An antibody Fv against the TrfB repressor domain

The surface this antibody covered was a patch of helices and short loops, where glutamates lay beside valines, a leucine and a glycine-rich stretch. It belonged to a TrfB transcriptional repressor protein domain-containing protein from a Gammaproteobacteria bacterium. Every structure and outcome here was a computer's prediction, and nothing was measured at the bench.

The target sequence: MNAMNNDQFDKLSELIDSDGGPGAQGARLVLVEGVRAKEAAEVVGVTFQSVYKSVRRFKKAFELAKAVHQ

The starting design: VH: DVQLKQSGSSLVQPSQSLSVTCTVSGFSLTSHLVHWVRQSPGKGLEWLGVIVSRGGTLYNAAFISRLSITKDNSKSQVFFKMNSLQARDTAIYYCARQTGGHPNTNGLDYWGQGTSVTVSS VL: DIQVTQTPSSLSASLGGKVTITCKTSQDLYKMVAWYQHKPGKGPRLLIHYASTLQPGIPSRFSGSGSGRDYSFSISNLEPEDIATYYCLQALLRRTFGGGTKLEIK

Predicted starting complex, target first:
Amino acid sequence: MNAMNNDQFDKLSELIDSDGGPGAQGARLVLVEGVRAKEAAEVVGVTFQSVYKSVRRFKKAFELAKAVHQ
Amino acid sequence: DVQLKQSGSSLVQPSQSLSVTCTVSGFSLTSHLVHWVRQSPGKGLEWLGVIVSRGGTLYNAAFISRLSITKDNSKSQVFFKMNSLQARDTAIYYCARQTGGHPNTNGLDYWGQGTSVTVSS
Amino acid sequence: DIQVTQTPSSLSASLGGKVTITCKTSQDLYKMVAWYQHKPGKGPRLLIHYASTLQPGIPSRFSGSGSGRDYSFSISNLEPEDIATYYCLQALLRRTFGGGTKLEIK
Repeated sequence: MNAMNNDQFDKLSELIDSDGGPGAQGARLVLVEGVRAKEAAEVVGVTFQSVYKSVRRFKKAFELAKAVHQ
Repeated sequence: DVQLKQSGSSLVQPSQSLSVTCTVSGFSLTSHLVHWVRQSPGKGLEWLGVIVSRGGTLYNAAFISRLSITKDNSKSQVFFKMNSLQARDTAIYYCARQTGGHPNTNGLDYWGQGTSVTVSS
Repeated sequence: DIQVTQTPSSLSASLGGKVTITCKTSQDLYKMVAWYQHKPGKGPRLLIHYASTLQPGIPSRFSGSGSGRDYSFSISNLEPEDIATYYCLQALLRRTFGGGTKLEIK
């Protein structure tokens, strides 16, 4: 099961003022497409750490956004 | 000296399967990703999928139900299989290496010679 | 799916001239764009990746630019060997090639 859809990812990217760089696009593959972070890093050509950092940042934003709506 | 060599051209009957083997040299399948792309008269170039170093795959959504990419790292071979071919699948099929070792690597820098596939009507 | 619209579909230009090819997309690609040259009987040749980064060995008369949903590719000082079909590739989610641009030199 994917953590979010592409539109949700784009909204979160705007909310957190992401630069949209390759690390963020690796996070998109993980969170929207269900790709493993190490494999996503290979596909977009960045380090695993860059992808992992971005995944954590987007996941935190998503959980906080849900909490705000309660 | 990077090379990707593909198995030869084939004639396929409708609803049958296509298998293409891509044998690589000059790099390791554990260090670079291999993609599959086809070129058809009606659509030009069309991306089909990728196999990553750990053996996971990412497919074009239009092909996911009938496409299988696998590999054997020790033989330096990538295997492409597509089921249920129709006339519109007549194309030249390529394997290609993704650039590596740098941030923002999103290009396919070395390509196989192509495998011409004709689906008879 | 990310839609990629490449224009024009064909081009005719003079030796020594300049041409520009455009790819528009249905969403921001964050510069995850590559450009390819494809000649009959050969595999495609990577010219530019990450929207504007020229591949080693590619002449500087090839260039790329753009951001967001709008990307451009140009060839200046056209030479006879530039007769080919050119494609953009979005590499954000999966991969999608543009429809191609057939370049002729008159």

The prefixes H: and L: mark the antibody's heavy and light chains, and residues without a prefix belong to the target. Numbering runs sequentially along each chain, following no antibody scheme. Each trial was built on the running best and compared with it.

Trial 1 changed L:Leu93 to Trp in CDR-L3, where the leucine lay against Arg28 and Leu29. Predicted binding was about the same. The indole kept both neighbours and reached Glu33, and the antibody shifted its pose, but covering more surface did not earn the mutation a place.

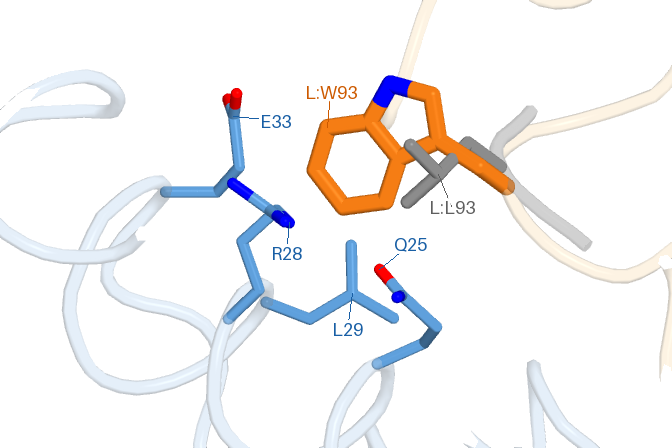
L:Leu93 to Trp near Gln25, Arg28, Leu29 and Glu33, with the old binder laid onto the new pose, the old side chain gray, the new one orange and target residues blue. Here and below, any dashes link polar atoms that lie close in one sampled model; the text counts only contacts that most of the models share.

Trial 2 took H:Gly56 to Leu in CDR-H2, where the glycine only grazed Glu39. The modelled interaction held level, and the glycine stayed. The leucine found Val35, while in a shifted pose H:Ser53 traded its hydrogen bonds to Glu42 for one to Glu39. Gains and losses may have cancelled.

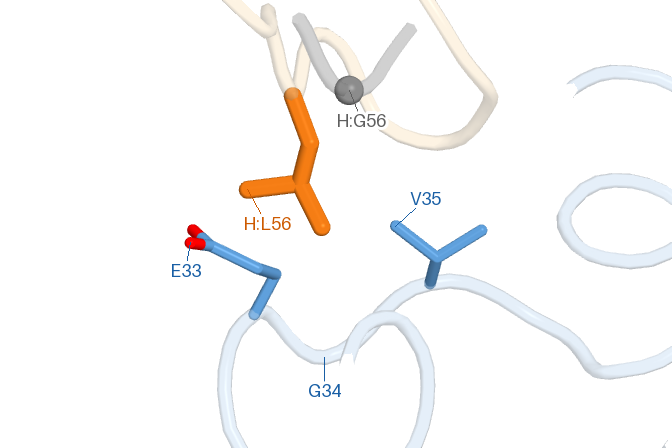
H:Gly56 to Leu near Glu33, Gly34 and Val35, with the old binder laid onto the new pose.

Trial 3 returned to the leucine resting on Arg28 and Leu29, changing L:Leu93 to Asn. This came out ahead in the prediction and became the running best. The asparagine touched Gln25 and hydrogen-bonded to it. The pose moved too, bringing H:Arg54 against Arg36 and Glu39 and costing H:Ser53 its backbone bond to Glu42. A small amide probably suited this polar spot better than leucine or tryptophan, though the repositioning may have contributed.

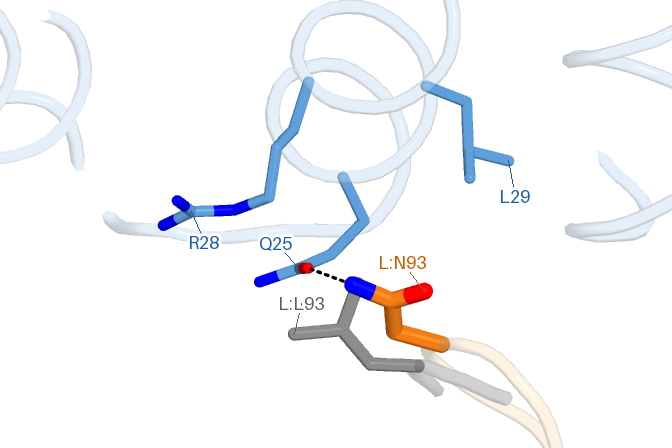
L:Leu93 to Asn near Gln25, Arg28 and Leu29, with the old binder laid onto the new pose.

In trial 4 the mutation was H:Arg54 to Val. This CDR-H2 arginine touched Glu39, with a backbone hydrogen bond, and sat against the like charge of Arg36. The prediction hardly moved, so arginine remained. Valine kept only the packing with Glu39, and any relief from charge repulsion was perhaps offset by the lost bond.

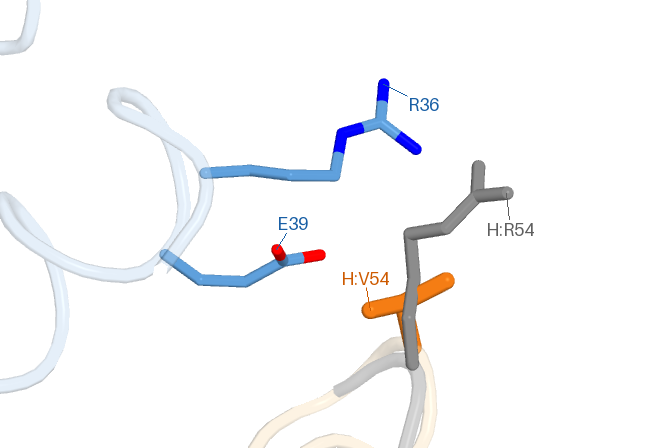
H:Arg54 to Val beside Arg36 and Glu39.

Trial 5 changed H:Leu33 to Phe in CDR-H1, where leucine nestled against Glu42 and Val43. The variant was a poorer predicted binder and was dropped. The ring kept both contacts and added Glu39, but a rigid aromatic may have fitted badly beside two carboxylates.

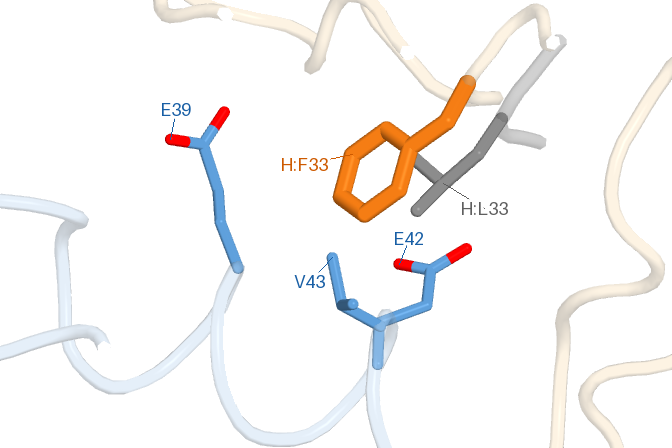
H:Leu33 to Phe among Glu39, Glu42 and Val43.

Trial 6 paired H:Leu33 to His with H:Leu58 to Phe. The first leucine touched Glu42 and Val43, and the second, in CDR-H2, touched Leu29, Glu33 and Val43. Together the mutations were predicted to impair binding, and neither was kept. The complex could not be placed with confidence, leaving no reliable contacts and no way to divide the blame.

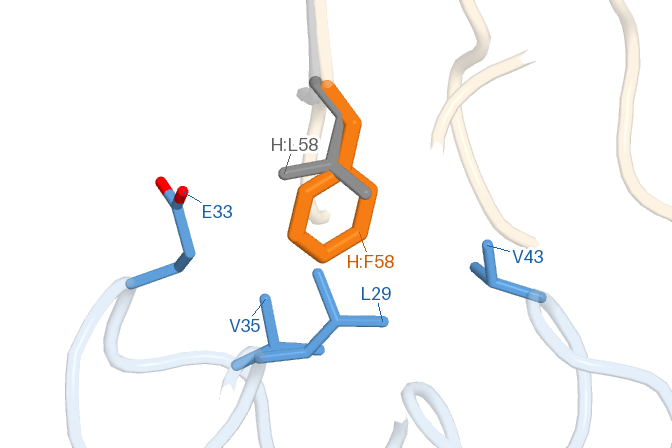
H:Leu58 to Phe near Leu29, Glu33, Val35 and Val43, with the variant laid onto the earlier design's pose.

Trial 7 combined H:Thr105 to Tyr with L:Leu92 to Met. The threonine, in CDR-H3, brushed Glu42 and Gly45, while the leucine, in CDR-L3, rested on Pro22 and Gln25. The pair finished about even in the prediction and was set aside. Tyrosine hardly reached Gly45, and methionine added Gly21. Elsewhere L:Tyr30 gained packing with Asp19 and H:Leu58 lost Glu33, so the contacts amounted to a modest reshuffle.

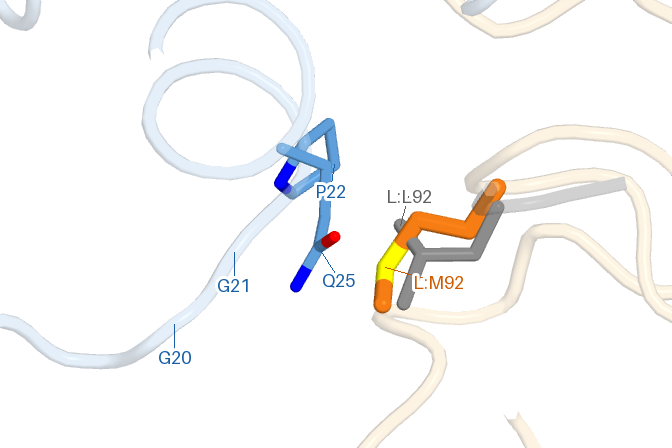
L:Leu92 to Met beside Gly20, Gly21, Pro22 and Gln25.

Trial 8 made two mutations in CDR-L1, L:Tyr30 to Phe and L:Met32 to Tyr. The old tyrosine hydrogen-bonded to the Asp19 backbone and lay on Gly21 and Pro22, and the methionine touched Pro22. The modelled interaction got stronger, and both were carried forward. L:Phe30 spread across Asp19, Gly20, Gly21 and Pro22. L:Tyr32 touched Pro22 and Val44 and bonded to the Gly45 backbone, while H:Leu58 lost Glu33. Glycine and proline offer surfaces that flat rings can cover, which may explain the gain, but this trial could not separate the two mutations.

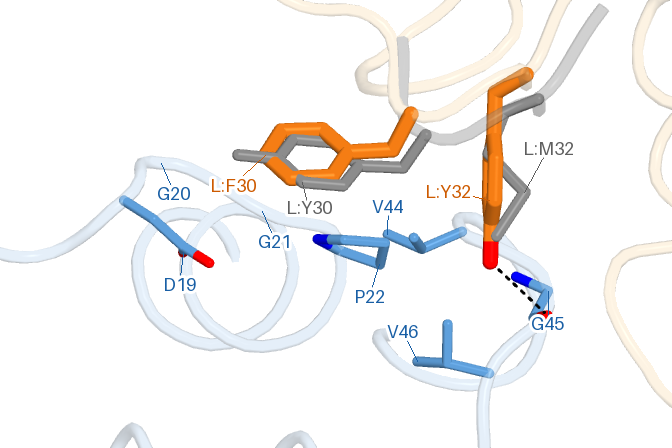
L:Tyr30 to Phe and L:Met32 to Tyr beside Asp19, Gly20, Gly21, Pro22, Val44, Gly45 and Val46.

Trial 9 changed H:Arg54 to Gly. The arginine still lay near Arg36, touching Glu39 and bonding to it through the backbone. Glycine gave a better predicted binder, which took over as the running best. Only the backbone bond remained. Unlike valine, glycine removed the positive charge while preserving that bond, and the combination was plausibly what counted.

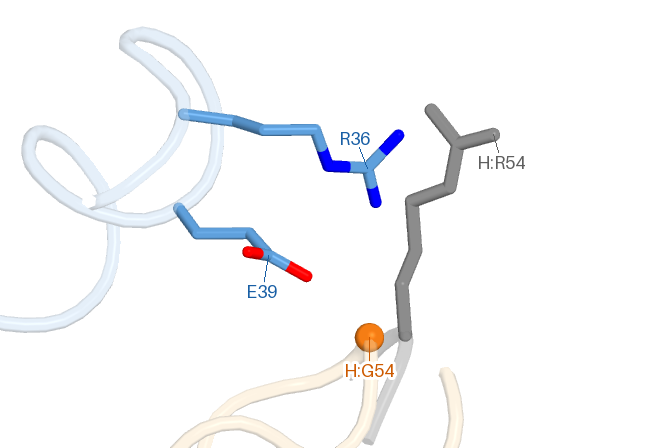
H:Arg54 to Gly beside Arg36 and Glu39.

Trial 10 took H:Gly54 to Trp, replacing a residue whose sole contact was that backbone bond to Glu39. It came out behind in the prediction, and glycine was retained. Tryptophan pressed against Arg36 and Glu39 and made its own hydrogen bond to Glu39 in place of the backbone one. The position seemed to value its main chain more than added bulk.

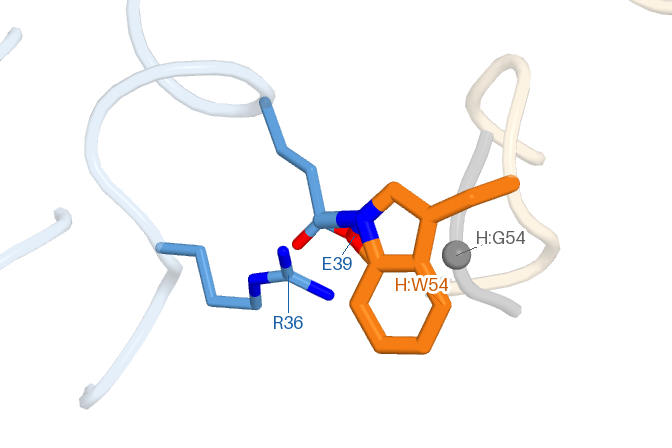
H:Gly54 to Trp beside Arg36 and Glu39.

Trial 11 tried H:Leu33 to Phe on the updated design, with the leucine still against Glu42 and Val43. The modelled interaction got much weaker, and the mutation was discarded. The ring again added Glu39, and L:Tyr32 gained packing with Gly45, but H:Ser53 lost its hydrogen bond to Glu42. Two setbacks in different backgrounds suggested that the ring crowded this site.

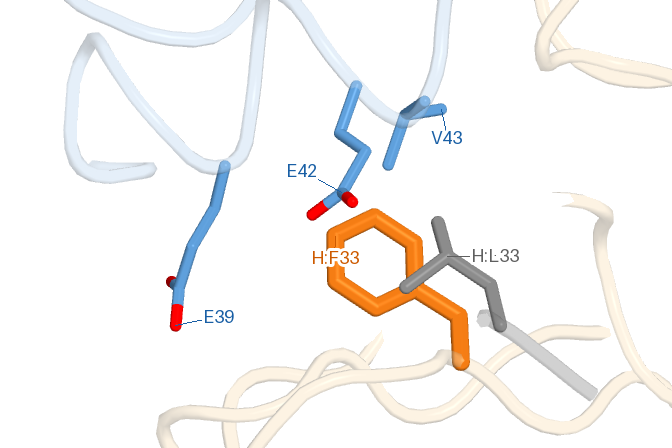
H:Leu33 to Phe with Glu39, Glu42 and Val43.

Trial 12 changed L:Phe30 to Tyr, restoring a hydroxyl to the ring that covered Asp19 through Pro22. This was predicted to impair binding, so phenylalanine stayed. Tyrosine regained the bond to the Asp19 backbone but packed only against Gly21 and Pro22, while H:Leu58 recovered Glu33. That isolated a benefit from phenylalanine in this background, probably because covering the loop was worth more than one hydrogen bond.

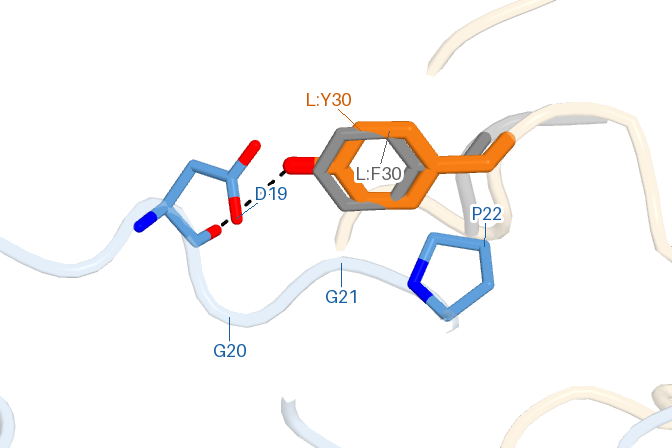
L:Phe30 to Tyr beside Asp19, Gly20, Gly21 and Pro22.

In trial 13 the mutation was H:Leu58 to Tyr, at a leucine then touching Leu29 and Val43. The variant fell behind in the prediction and was not kept. Tyrosine held Leu29 and reached Glu33 but let go of Val43. Its ring may have been too large for this partly hydrophobic spot.

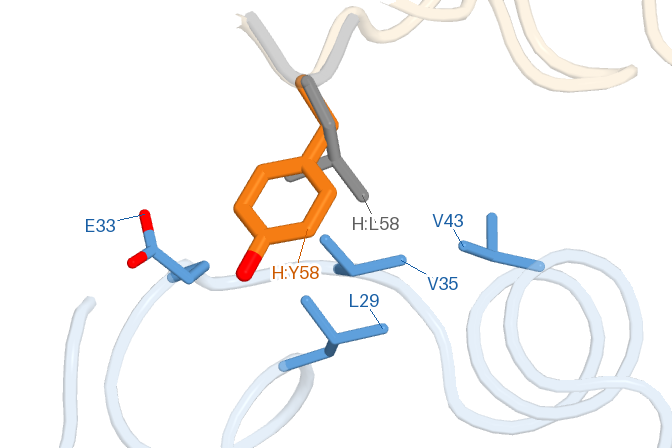
H:Leu58 to Tyr among Leu29, Glu33, Val35 and Val43.

Trial 14 changed L:Arg94 to Tyr in CDR-L3, where the arginine formed a salt bridge with Glu33. The mutation was predicted to improve binding and joined the running best. Tyrosine hydrogen-bonded to Glu33 and packed against both it and Leu29. H:Leu58 also regained Glu33, although L:Asn93 lost its bond to Gln25. Exposed salt bridges are often worth little in water, and tyrosine likely did more by satisfying the carboxylate while covering the neighbouring leucine.

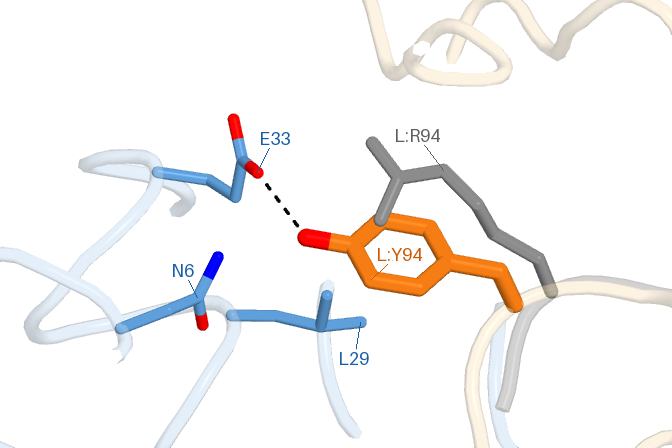
L:Arg94 to Tyr near Asn6, Leu29 and Glu33.

Trial 15 took H:Asn104 to Gly in CDR-H3, where the asparagine shared a backbone-to-backbone hydrogen bond with Gly45. Predicted binding was essentially unchanged, and asparagine remained. Glycine made the same bond, suggesting that the side chain contributed little.

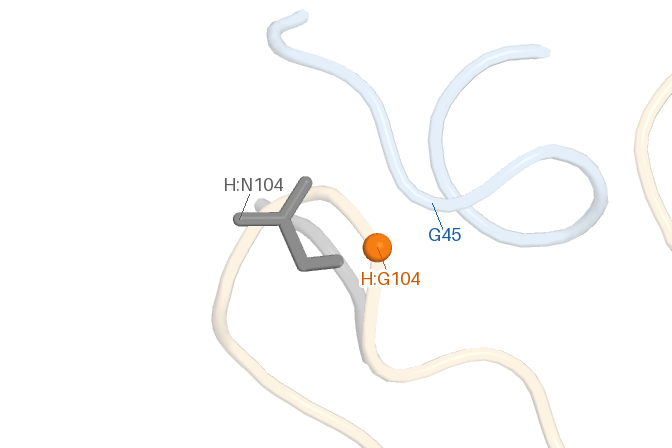
H:Asn104 to Gly beside Gly45.

Trial 16 tested L:Leu92 to Met alone, with the leucine still on Pro22 and Gln25. The modelled interaction weakened, and leucine was kept. Methionine held both contacts and added Gly21, so the contacts did not explain the loss. The even result in trial 7 had involved a second mutation and an earlier background.

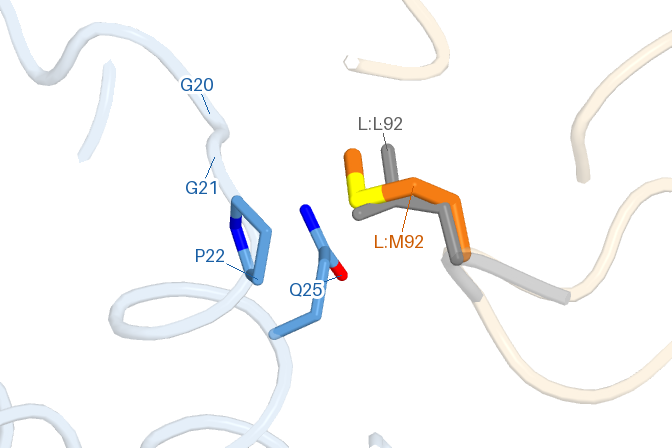
L:Leu92 to Met with Gly20, Gly21, Pro22 and Gln25.

Trial 17 changed H:Leu58 to Val, where leucine now touched Leu29, Glu33, Val35 and Val43. Valine came out ahead in the prediction and was adopted. It touched only Leu29 and Glu33, but L:Asn93 gained packing and a hydrogen bond with Arg28, and L:Tyr94 bonded to Asn6. A smaller side chain may have let CDR-L3 settle closer, consistent with the poorer showing of both variants carrying a ring here.

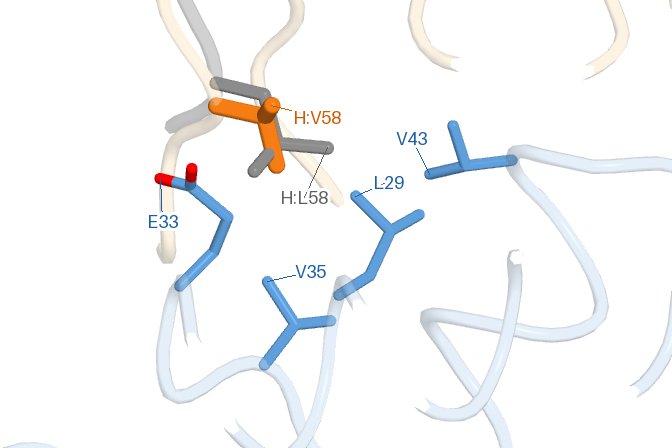
H:Leu58 to Val among Leu29, Glu33, Val35 and Val43.

That design was the overall best, a far better predicted binder than the start, with a confidently modelled interface. It carried H:Arg54 to Gly, H:Leu58 to Val, L:Tyr30 to Phe, L:Met32 to Tyr, L:Leu93 to Asn and L:Arg94 to Tyr.

Its sequence: VH: DVQLKQSGSSLVQPSQSLSVTCTVSGFSLTSHLVHWVRQSPGKGLEWLGVIVSGGGTVYNAAFISRLSITKDNSKSQVFFKMNSLQARDTAIYYCARQTGGHPNTNGLDYWGQGTSVTVSS VL: DIQVTQTPSSLSASLGGKVTITCKTSQDLFKYVAWYQHKPGKGPRLLIHYASTLQPGIPSRFSGSGSGRDYSFSISNLEPEDIATYYCLQALNYRTFGGGTKLEIK

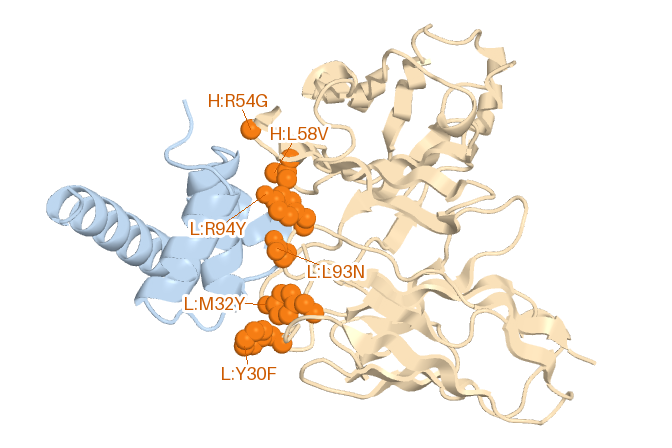
The whole final complex, with the target pale blue, the binder pale orange and side chains that differ from the start as orange spheres.

So what did this target want? On the light chain, the predictions favored phenylalanine at L:30 over the Asp19 to Pro22 loop, accompanied by tyrosine at L:32, which was never tested alone. They favored leucine at L:92 against Pro22 and Gln25, a small amide at L:93 beside Gln25 and Arg28, and tyrosine at L:94 to cover Leu29 and bond to Glu33.

On the heavy chain they favored compact residues: leucine at H:33 against Glu42 and Val43, glycine at H:54 with its backbone bond to Glu39, and valine at H:58 against Leu29 and Glu33. Hydrogen bonds from H:Gln98, H:Asn104, H:Asn106 and L:Arg95 held the target's backbone from Glu42 to Gly45, though of these only H:104 was varied. The things to avoid, in these predictions, were aromatic rings at H:33, H:54 and H:58, arginine next to Arg36, a hydroxyl on the ring at L:30, and methionine at L:92.